The starting design is an antibody Fv modelled against a Streptomyces STAS domain-containing protein.

Target: MTAHPPGDGLTVTTPDRRTAHLHLSGELDHTTAEELLAAALQQIAAQPHLRDLHLDCAHVRACDPMGLSLLLALHRRTSAAGIHLHLDARPPAMDRLLTVTGTLTHLTSPPGEQGTVPAG

Starting design: VH: QVHLVQSGSELKKPGASVKVSCKASGYFIIIPYIKWVRQAPGQGLEWMGWILPDDGETAYAQGFTGRFVFSLDTSVDTAFLEISSLKTEDTGIYYCATLGAVPESDSSGTLRFKGVWGRGTLVTVSS VL: QSVLTQPPSASGTPGQSVNISCSGSSSNIGVSRVYWYQQLPGTAPKLLIYRNNMQASGVPDRFSGSKSDTSASLAISGLRSEDEADYYCATTDSSTGVLLFGGGTKLTVL

A model of the two together, with the target as the first chain:
């Protein structure tokens, strides 16, 4: 079985009732970040005991400012729900973008340990 | 399941304003963002931009950065498009749209997506 | 210019296949995902294809999408009379992050 559906599909795994993993690939732009946000919000609605949401970023090839804006929106939604957002296996280019924009600490912080939110 | 319910047709004169509503029938909090689309009579589709329901952040396509304003009222799960200083060329159907995730029924964890569109609001600007 | 170019019309008979092209540039289709929408007469648009080639939920496999270089194509096999509609490609403009639509193709099923 392939690990990914044809055409850079988005997949979800739920190892337990408190944890969900979203597997990303390709570019994280406005439209793919919308798909991600739709998928994450569906998980939050469907899993009342969800505590940890993991984005597997290993296969992300690019992230532009619109994609970053939607990651920030996702972080606000998960934080409001008491869910810790994890950006796993971030590629170096993604780390650089988050560091340069000053968003890395914010996006990787658990709920209730919020730093200053950069203007988007 | 989310449905987008739009307000009814509007007949306006040039120079007036109009406010089109788009109510989420379901759960506003599971909507990633609301996109607005214009279709002039007999013409194609134009993306106007979007608004995020969580904090009201907006982006506007070129050509829609002036008289067009997106807004929210989260107390009633409704997004709005306001057009000021109406012109006859603003005549058209205005759609709101979003994206929904639909899990596959198999065990693969695969998600598919479904477009969620309002039925459209006809705005007619005539002197 | 980030205009996406589609033929204004296409036609076929029931049971045939048809392709609808969408030509763009290196600043849109060349670097961004392509989406396809169907608009039946008098109705709101419906998402058919996302991420270049993925059928939206509820869309049958006879609708398929592909992308090569700066162009995309929607293929419709086994044409049916209910496929008579306008079809729009869309992609993200890399400079604005906002979707742009093609001019649309009116498909007639004879």
């Amino acid at each position: 079985m392939t690990a990914h559906p044809p055409g850079d599909g988005l997949t979800v795994t739920t190892p337990d009732r408190r944890t969900a993993h979203l597997h990303l690939s390709g570019e994280l732009d406005h439209t793919t970040a919308e798909e991600l946000l739709a998928a994450a919000l569906q998980q939050i609605a469907a899993q009342p005991h969800l505590r940890d949401l993991h984005l597997d970023c290993a296969h992300v090839r690019a992230c532009d400012p619109m994609g970053l804006s939607l990651l920030l929106a996702l972080h606000r939604r998960t934080s409001a729900a008491g869910i810790h957002l994890h950006l796993d296996a971030r590629p170096p280019a993604m780390d650089r973008l988050l560091t340069v924009t000053g968003t890395l600490t914010h996006l990787t912080s658990p709920p209730g340990e919020q730093g200053t939110v950069p203007a988007g | 399941q989310v449905h987008l319910v739009q307000s009814g047709s509007e007949l306006k004169k040039p120079g007036a304003s109009v406010k089109v509503s788009c109510k989420a029938s379901g759960y506003f909090i599971i909507i990633p963002y609301i996109k607005w689309v214009r279709q002039a009579p007999g013409q194609g589709l134009e993306w106007m931009g979007w608004i995020l329901p969580d904090d009201g952040e907006t982006a506007y396509a070129q050509g829609f950065t002036g008289r067009f304003v997106f807004s929210l009222d989260t107390s009633v799960d409704t997004a709005f498009l306001e057009i000021s200083s109406l012109k006859t060329e603003d005549t058209g159907i205005y759609y709101c749209a979003t994206l929904g995730a639909v899990p596959e029924s198999d065990s693969s964890g695969t998600l598919r997506f479904k477009g969620v569109w309002g039925r459209g609001t006809l705005v007619t600007v005539s002197s | 210019q980030s205009v996406l170019t589609q033929p204004p019309s296409a036609s076929g008979t029931p049971g045939q296949s048809v392709n609808i092209s969408c030509s763009g540039s290196s600043s849109n289709i060349g670097v961004s995902r392509v989406y396809w929408y169907q608009q039946l007469p008098g109705t709101a648009p419906k998402l058919l294809i996302y991420r270049n080639n993925m059928q939206a939920s509820g869309v049958p496999d006879r609708f398929s999408g592909s992308k090569s270089d700066t162009s995309a194509s929607l293929a419709i096999s086994g044409l049916r009379s209910e496929d008579e509609a306008d079809y729009y490609c869309a992609t993200t403009d890399s400079s604005t992050g906002v979707l742009l639509f093609g001019g649309g193709t009116k498909l007639t099923v004879l």

All structures and binding outcomes here are computed, not measured. Binder residues are marked HC (heavy chain) or LC (light chain), and unmarked residues are the target's. Numbering is sequential along each chain.

HC Pro32 and HC Phe113 rest against the target's helical stretch around Ala38, where HC Lys35 and LC Arg51 form salt bridges with Glu34 and Glu35, respectively. CDR-H2 aspartates pair with Arg76 and Arg77, and the CDR-H3 backbone hydrogen-bonds to Leu10 and Val12.

Problem: Would the HC Tyr33→Phe variant be a stronger or weaker candidate for binding?

Solution: Neither; it is predicted to be equivalent, so the starting design stays. This CDR-H1 ring still touches Glu34 and Leu70 but leaves His30, which LC Leu99 picks up. The hydroxyl seems dispensable.

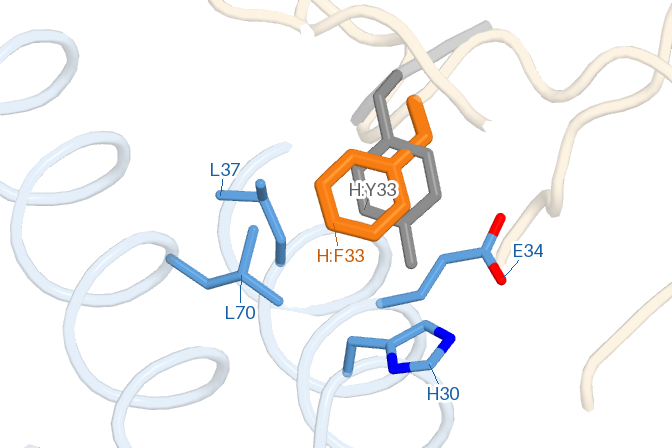
HC Tyr33→Phe (old side chain gray, new orange), with target His30, Glu34 and Leu70 in blue. Dashes in these pictures mark polar contacts in a single prediction; the text follows the consensus of the predictions, so the two can differ.

Problem: Is HC Ile31→Gln with HC Lys35→Asn and HC Thr110→Ser a predicted improvement?

Solution: No, a large step backward. No reliable pose emerges, so contacts cannot be compared. Asparagine cannot keep the salt bridge to Glu34, which is one possible cause.

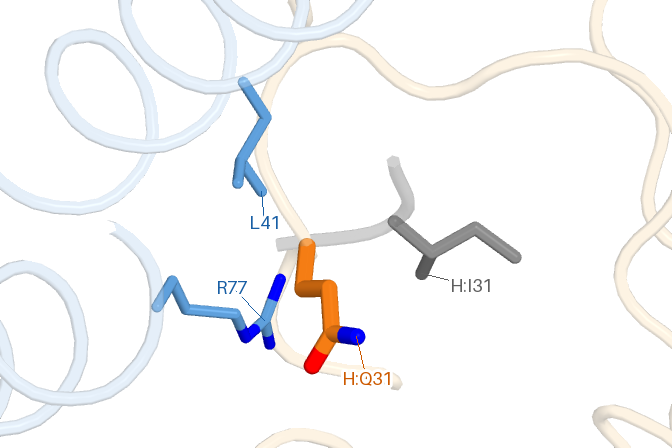
HC Ile31→Gln laid onto the earlier pose, beside Leu41 and Arg77.

Problem: Categorise HC Ile30→Leu with HC Gly100→Leu and HC Ser107→Pro: is it predicted to enhance, reduce or preserve affinity?

Solution: Affinity-enhancing, as modelled, and this becomes the best design so far. HC residue 30 moves along the helix from Leu41 to Gln42 and Ala45, while HC Glu57 gains a salt bridge to Arg76. HC Leu100 only grazes Ala38 and HC Pro107 makes no lasting contact, though both might stiffen CDR-H3. No single mutation can be credited.

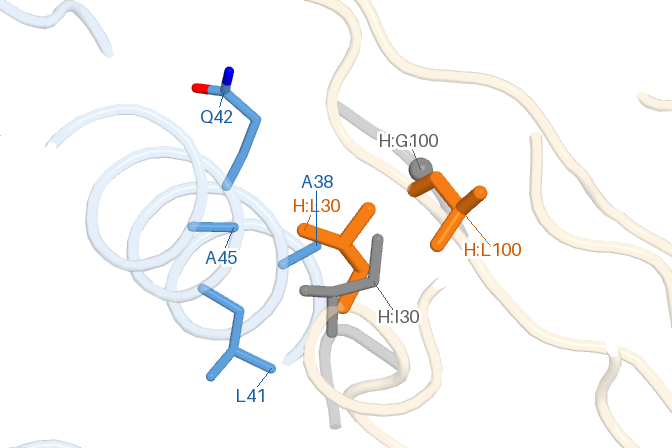
HC Ile30→Leu and HC Gly100→Leu with Ala38, Leu41, Gln42 and Ala45.

Problem: Consider HC Leu100→Ile, HC Leu111→Phe and HC Phe113→Met. Do they raise, lower or preserve binding?

Solution: They preserve predicted binding and are not kept. In CDR-H3, HC Phe111 trades Leu10 for Gln42, while HC Met113 keeps Glu35 but leaves Ala38 and Ala39. This patch seems to accept other hydrophobic shapes.

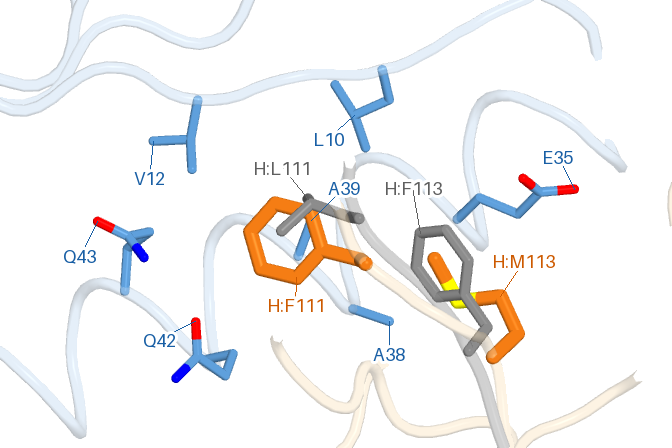
HC Leu111→Phe and HC Phe113→Met with Leu10, Val12, Glu35 and Ala39.

Problem: Does combining HC Pro32→Ile, LC Arg51→Lys and LC Thr96→Val weaken or strengthen the association?

Solution: It weakens the modelled association. HC Ile32 trades Leu41 for Glu34, LC Lys51 keeps the Glu35 salt bridge, and LC Val96 stays off the target. Compact proline may fit the helix better.

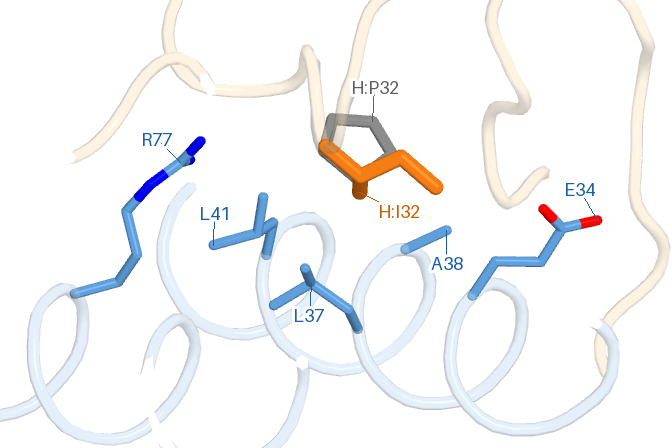
HC Pro32→Ile with Glu34, Leu37, Ala38 and Leu41.

Problem: Would HC Pro53→Gln make a stronger or weaker candidate?

Solution: Weaker, by prediction. The CDR-H2 proline only brushes Arg77. Glutamine hydrogen-bonds to it, but the HC Ile31 backbone loses its own bond to that arginine, apparently a poor exchange.

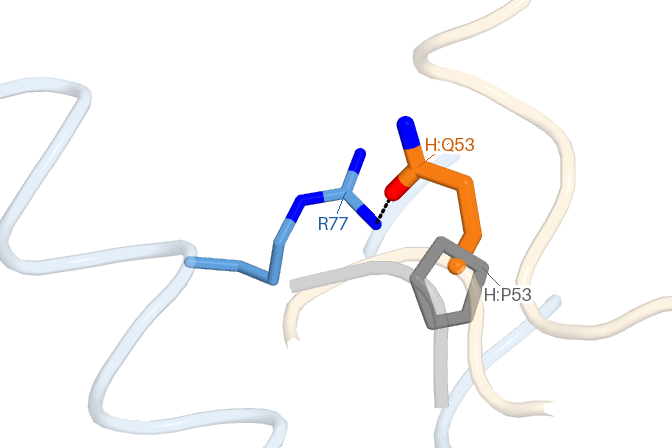
HC Pro53→Gln beside Arg77.

Problem: Do HC Leu52→Val, HC Ala101→Leu and HC Phe113→Tyr improve on the best design so far?

Solution: No, they are a predicted step backward. The shorter HC Val52 scarcely reaches Leu70, and HC Leu101 loses Gln42. HC Tyr113 hydrogen-bonds to the Glu35 backbone but leaves Ala38 and Ala39. Lost packing may outweigh the new bond.

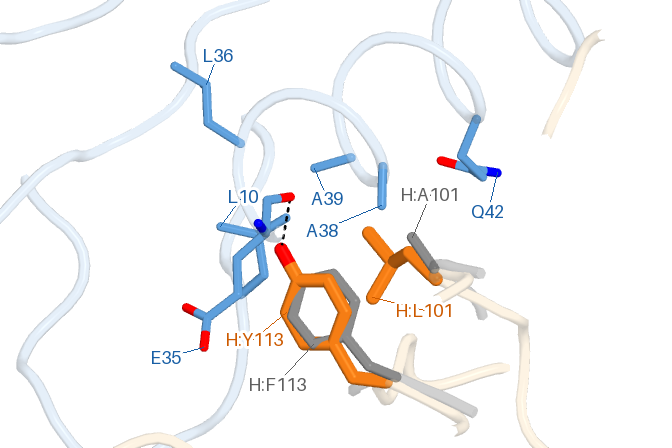
HC Phe113→Tyr and HC Ala101→Leu with Glu35, Ala38, Ala39 and Gln42.

Problem: Categorise HC Pro53→Val with HC Asp54→Arg and LC Tyr50→Arg by expected effect on affinity.

Solution: Affinity-reducing, as computed. HC residue 54 loses its Arg76 salt bridge and puts a positive charge near Arg77, while HC Val53 makes no stable contact. Repulsion plausibly outweighs the new bridge from framework LC Arg50 to Glu35.

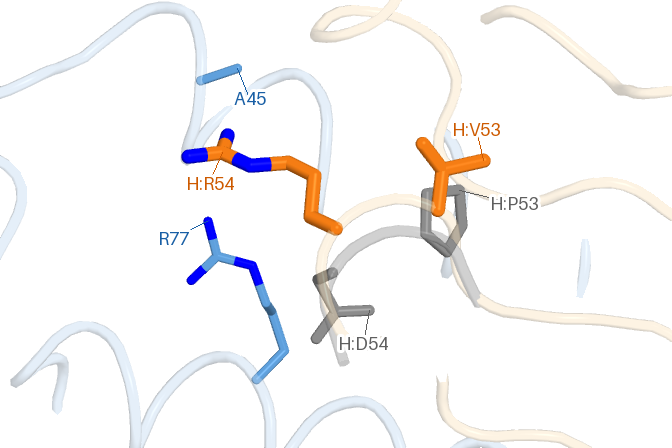
HC Asp54→Arg and HC Pro53→Val near Ala45 and Arg77, with the old binder laid onto the new pose.

Problem: Consider HC Trp50→Val, HC Gly109→Phe and HC Thr110→Leu. Do they raise, lower or preserve binding?

Solution: They lower predicted binding. The CDR-H2 tryptophan spans His30, Met66 and Leu70, whereas valine merely grazes Glu34. That loss is a likely cause, since HC Phe109 keeps its backbone bond to Val12 and HC Leu110 adds contact with Gly9 and Thr11.

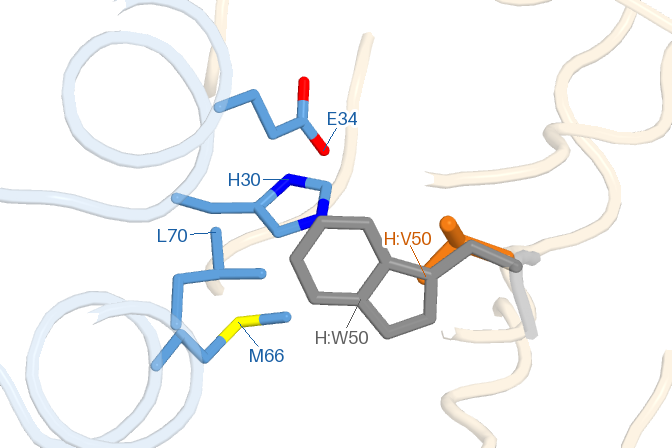
HC Trp50→Val with His30, Glu34, Met66 and Leu70.

Problem: Does HC Tyr33→Trp weaken or strengthen the association?

Solution: Neither, by prediction, so tyrosine stays. The larger ring gives up a hydrogen bond to Glu34 but lies against His30, Ala33 and Glu34, seemingly an even trade.

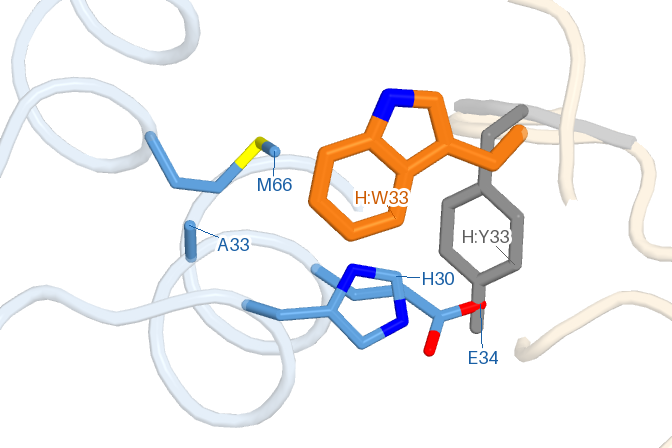
HC Tyr33→Trp with His30, Ala33 and Glu34.

Problem: Would HC Leu30→Pro with HC Ile31→Val and HC Phe113→Tyr make a stronger or weaker candidate?

Solution: Weaker, as modelled. HC Pro30 leaves Gln42 and Ala45 for Arg77, which loses its bonds to the backbone of HC residues 29 and 31. HC Tyr113 again loses Ala39. Proline may distort CDR-H1, though its effect is not isolated.

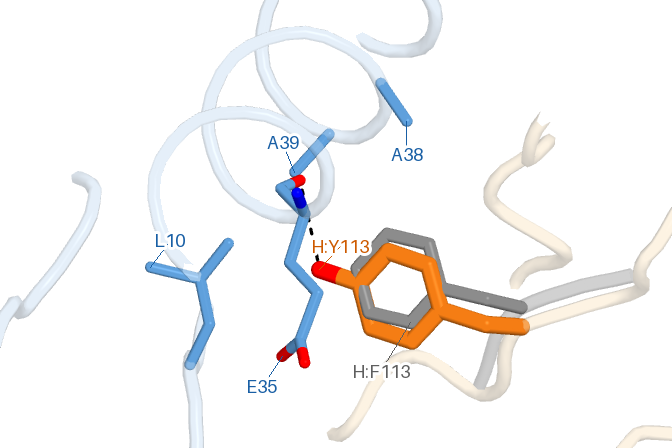
HC Phe113→Tyr with Glu35, Ala38 and Ala39.

Problem: Is HC Ile31→Leu with HC Pro32→Leu and HC Glu57→Gly a predicted improvement?

Solution: No, a step backward. The pose shifts, HC Leu31 touches Arg77 without the backbone bond, and HC Leu32 comes away from the helix. HC Gly57 forfeits the links to Ser69 and Arg76. Any of these losses could matter.

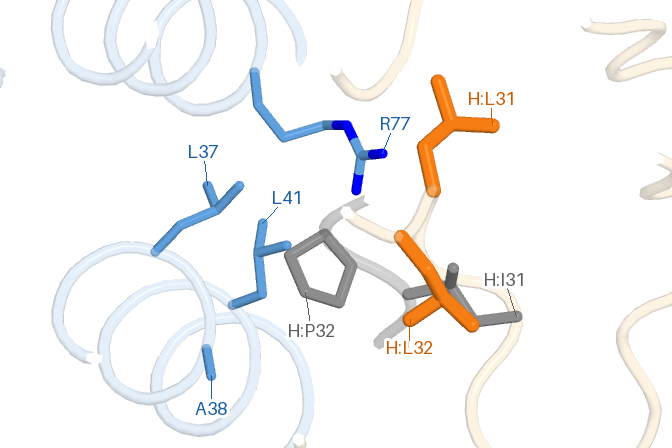
HC Ile31→Leu and HC Pro32→Leu with Leu37, Ala38, Leu41 and Arg77.

Problem: Categorise HC Lys35→Gly by expected effect on affinity.

Solution: Affinity-reducing, as predicted. The salt bridge from CDR-H1 to Glu34 disappears. New backbone bonds from HC Leu99 and HC Leu100 to Glu34 apparently cannot replace the charge pairing.

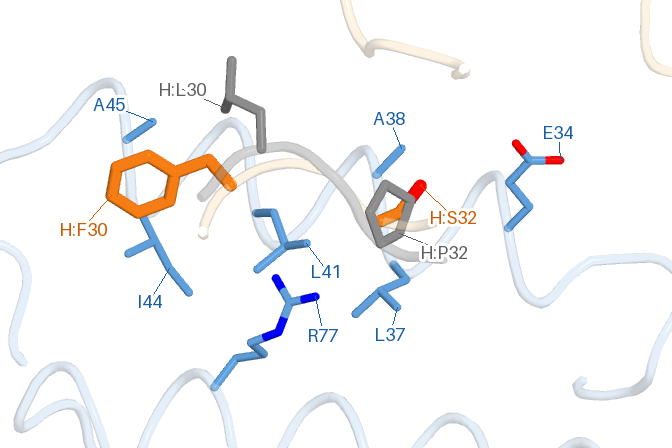
HC Lys35→Gly with His30 and Glu34.

Problem: Consider HC Leu30→Phe, HC Pro32→Ser and HC Tyr33→His. Do they raise, lower or preserve binding?

Solution: They preserve predicted binding and are not kept. HC Phe30 meets Ile44 and Ala45, HC Ser32 retains Leu37 and Ala38, and HC His33 stays against Glu34. A small residue seems able to stand in for proline.

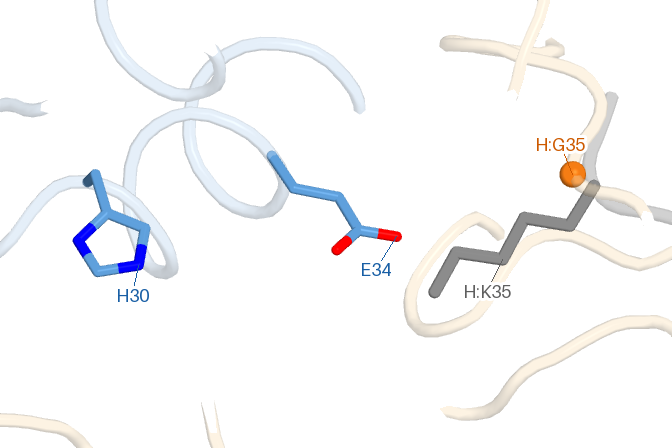
HC Pro32→Ser and HC Leu30→Phe with Leu37, Ala38, Ile44 and Ala45.

Problem: Does HC Pro32→Met weaken or strengthen the association?

Solution: It weakens the computed association. Proline nestles against Leu37, Ala38 and Leu41, whereas methionine finds no lasting contact. Together with the isoleucine, leucine and serine variants, this suggests that small size matters more here than hydrophobicity.

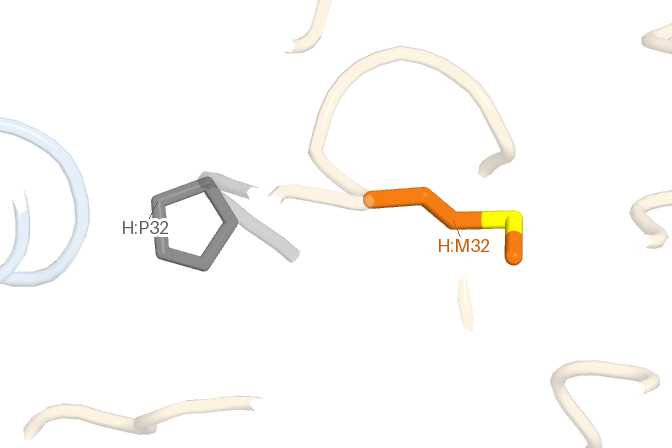
HC Pro32→Met, with the old binder laid onto the new pose.

Problem: Would HC Lys35→His with HC Ala101→Leu and LC Gly97→Asn make a stronger or weaker candidate?

Solution: Weaker, by prediction. The pose shifts, and the largely uncharged HC His35 offers Glu34 a hydrogen bond instead of a salt bridge. HC Leu101 again loses Gln42, and LC Asn97 touches His30 without the earlier backbone bond. All three may contribute.

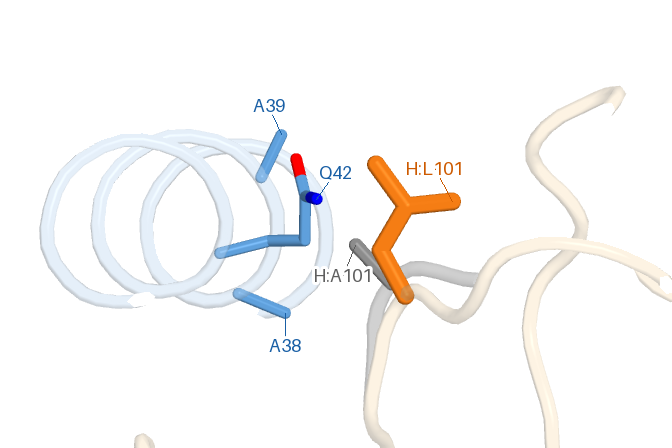
HC Ala101→Leu with Ala38, Ala39 and Gln42.

Problem: Is HC Asp55→Asn predicted to improve on the best design so far?

Solution: Yes, an improvement, and it is kept. This CDR-H2 residue stays against Arg76, replacing its salt bridge with a hydrogen bond. HC Asp54 and HC Glu57 already pair with that arginine, so a neutral amide may ease the crowding of negative charges.

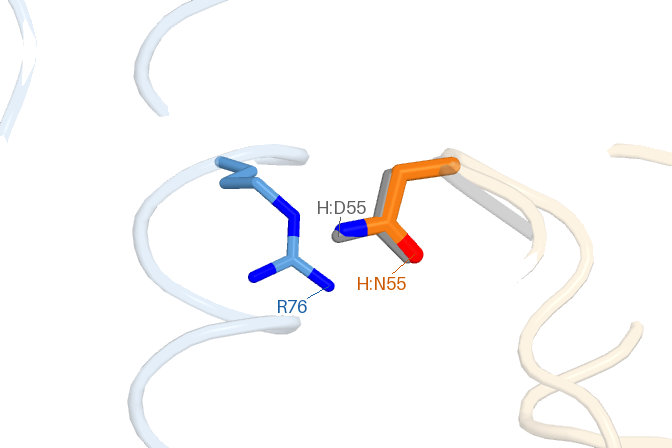
HC Asp55→Asn beside Arg76.

The best design overall carries HC Ile30→Leu, HC Asp55→Asn, HC Gly100→Leu and HC Ser107→Pro. It is predicted to bind better than the starting design, with a confidently modelled interface.

Final design: VH: QVHLVQSGSELKKPGASVKVSCKASGYFILIPYIKWVRQAPGQGLEWMGWILPDNGETAYAQGFTGRFVFSLDTSVDTAFLEISSLKTEDTGIYYCATLLAVPESDPSGTLRFKGVWGRGTLVTVSS VL: QSVLTQPPSASGTPGQSVNISCSGSSSNIGVSRVYWYQQLPGTAPKLLIYRNNMQASGVPDRFSGSKSDTSASLAISGLRSEDEADYYCATTDSSTGVLLFGGGTKLTVL

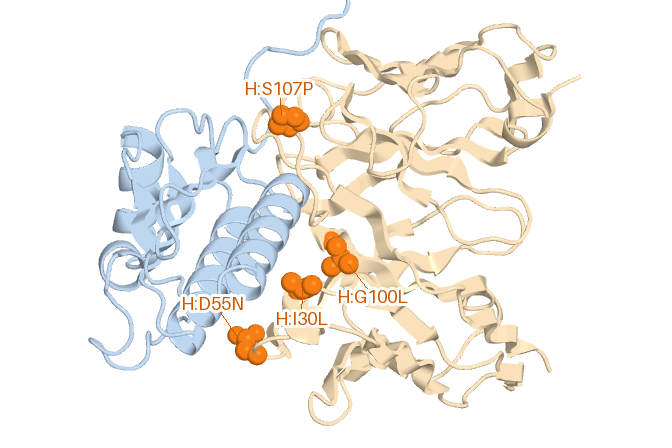
The final complex, with the target pale blue, the binder pale orange and the mutated side chains as orange spheres.

The predictions favor matched charges: HC Lys35 at Glu34, LC Arg51 at Glu35, and acidic HC Asp54 and HC Glu57 beside neutral HC Asn55 at Arg76. They also favor a small residue at HC position 32, a ring at HC 33, tryptophan at HC 50, and hydrophobic side chains at HC 30, 111 and 113. The backbone bonds from CDR-H1 to Arg77 and from CDR-H3 to Leu10 and Val12 complete the interface.

They disfavor removing HC Lys35, enlarging HC Pro32 or replacing HC Pro53. Arginine at HC 54, valine at HC 50, leucine at HC 101 and tyrosine at HC 113 also look worth avoiding, though each appears only alongside other mutations.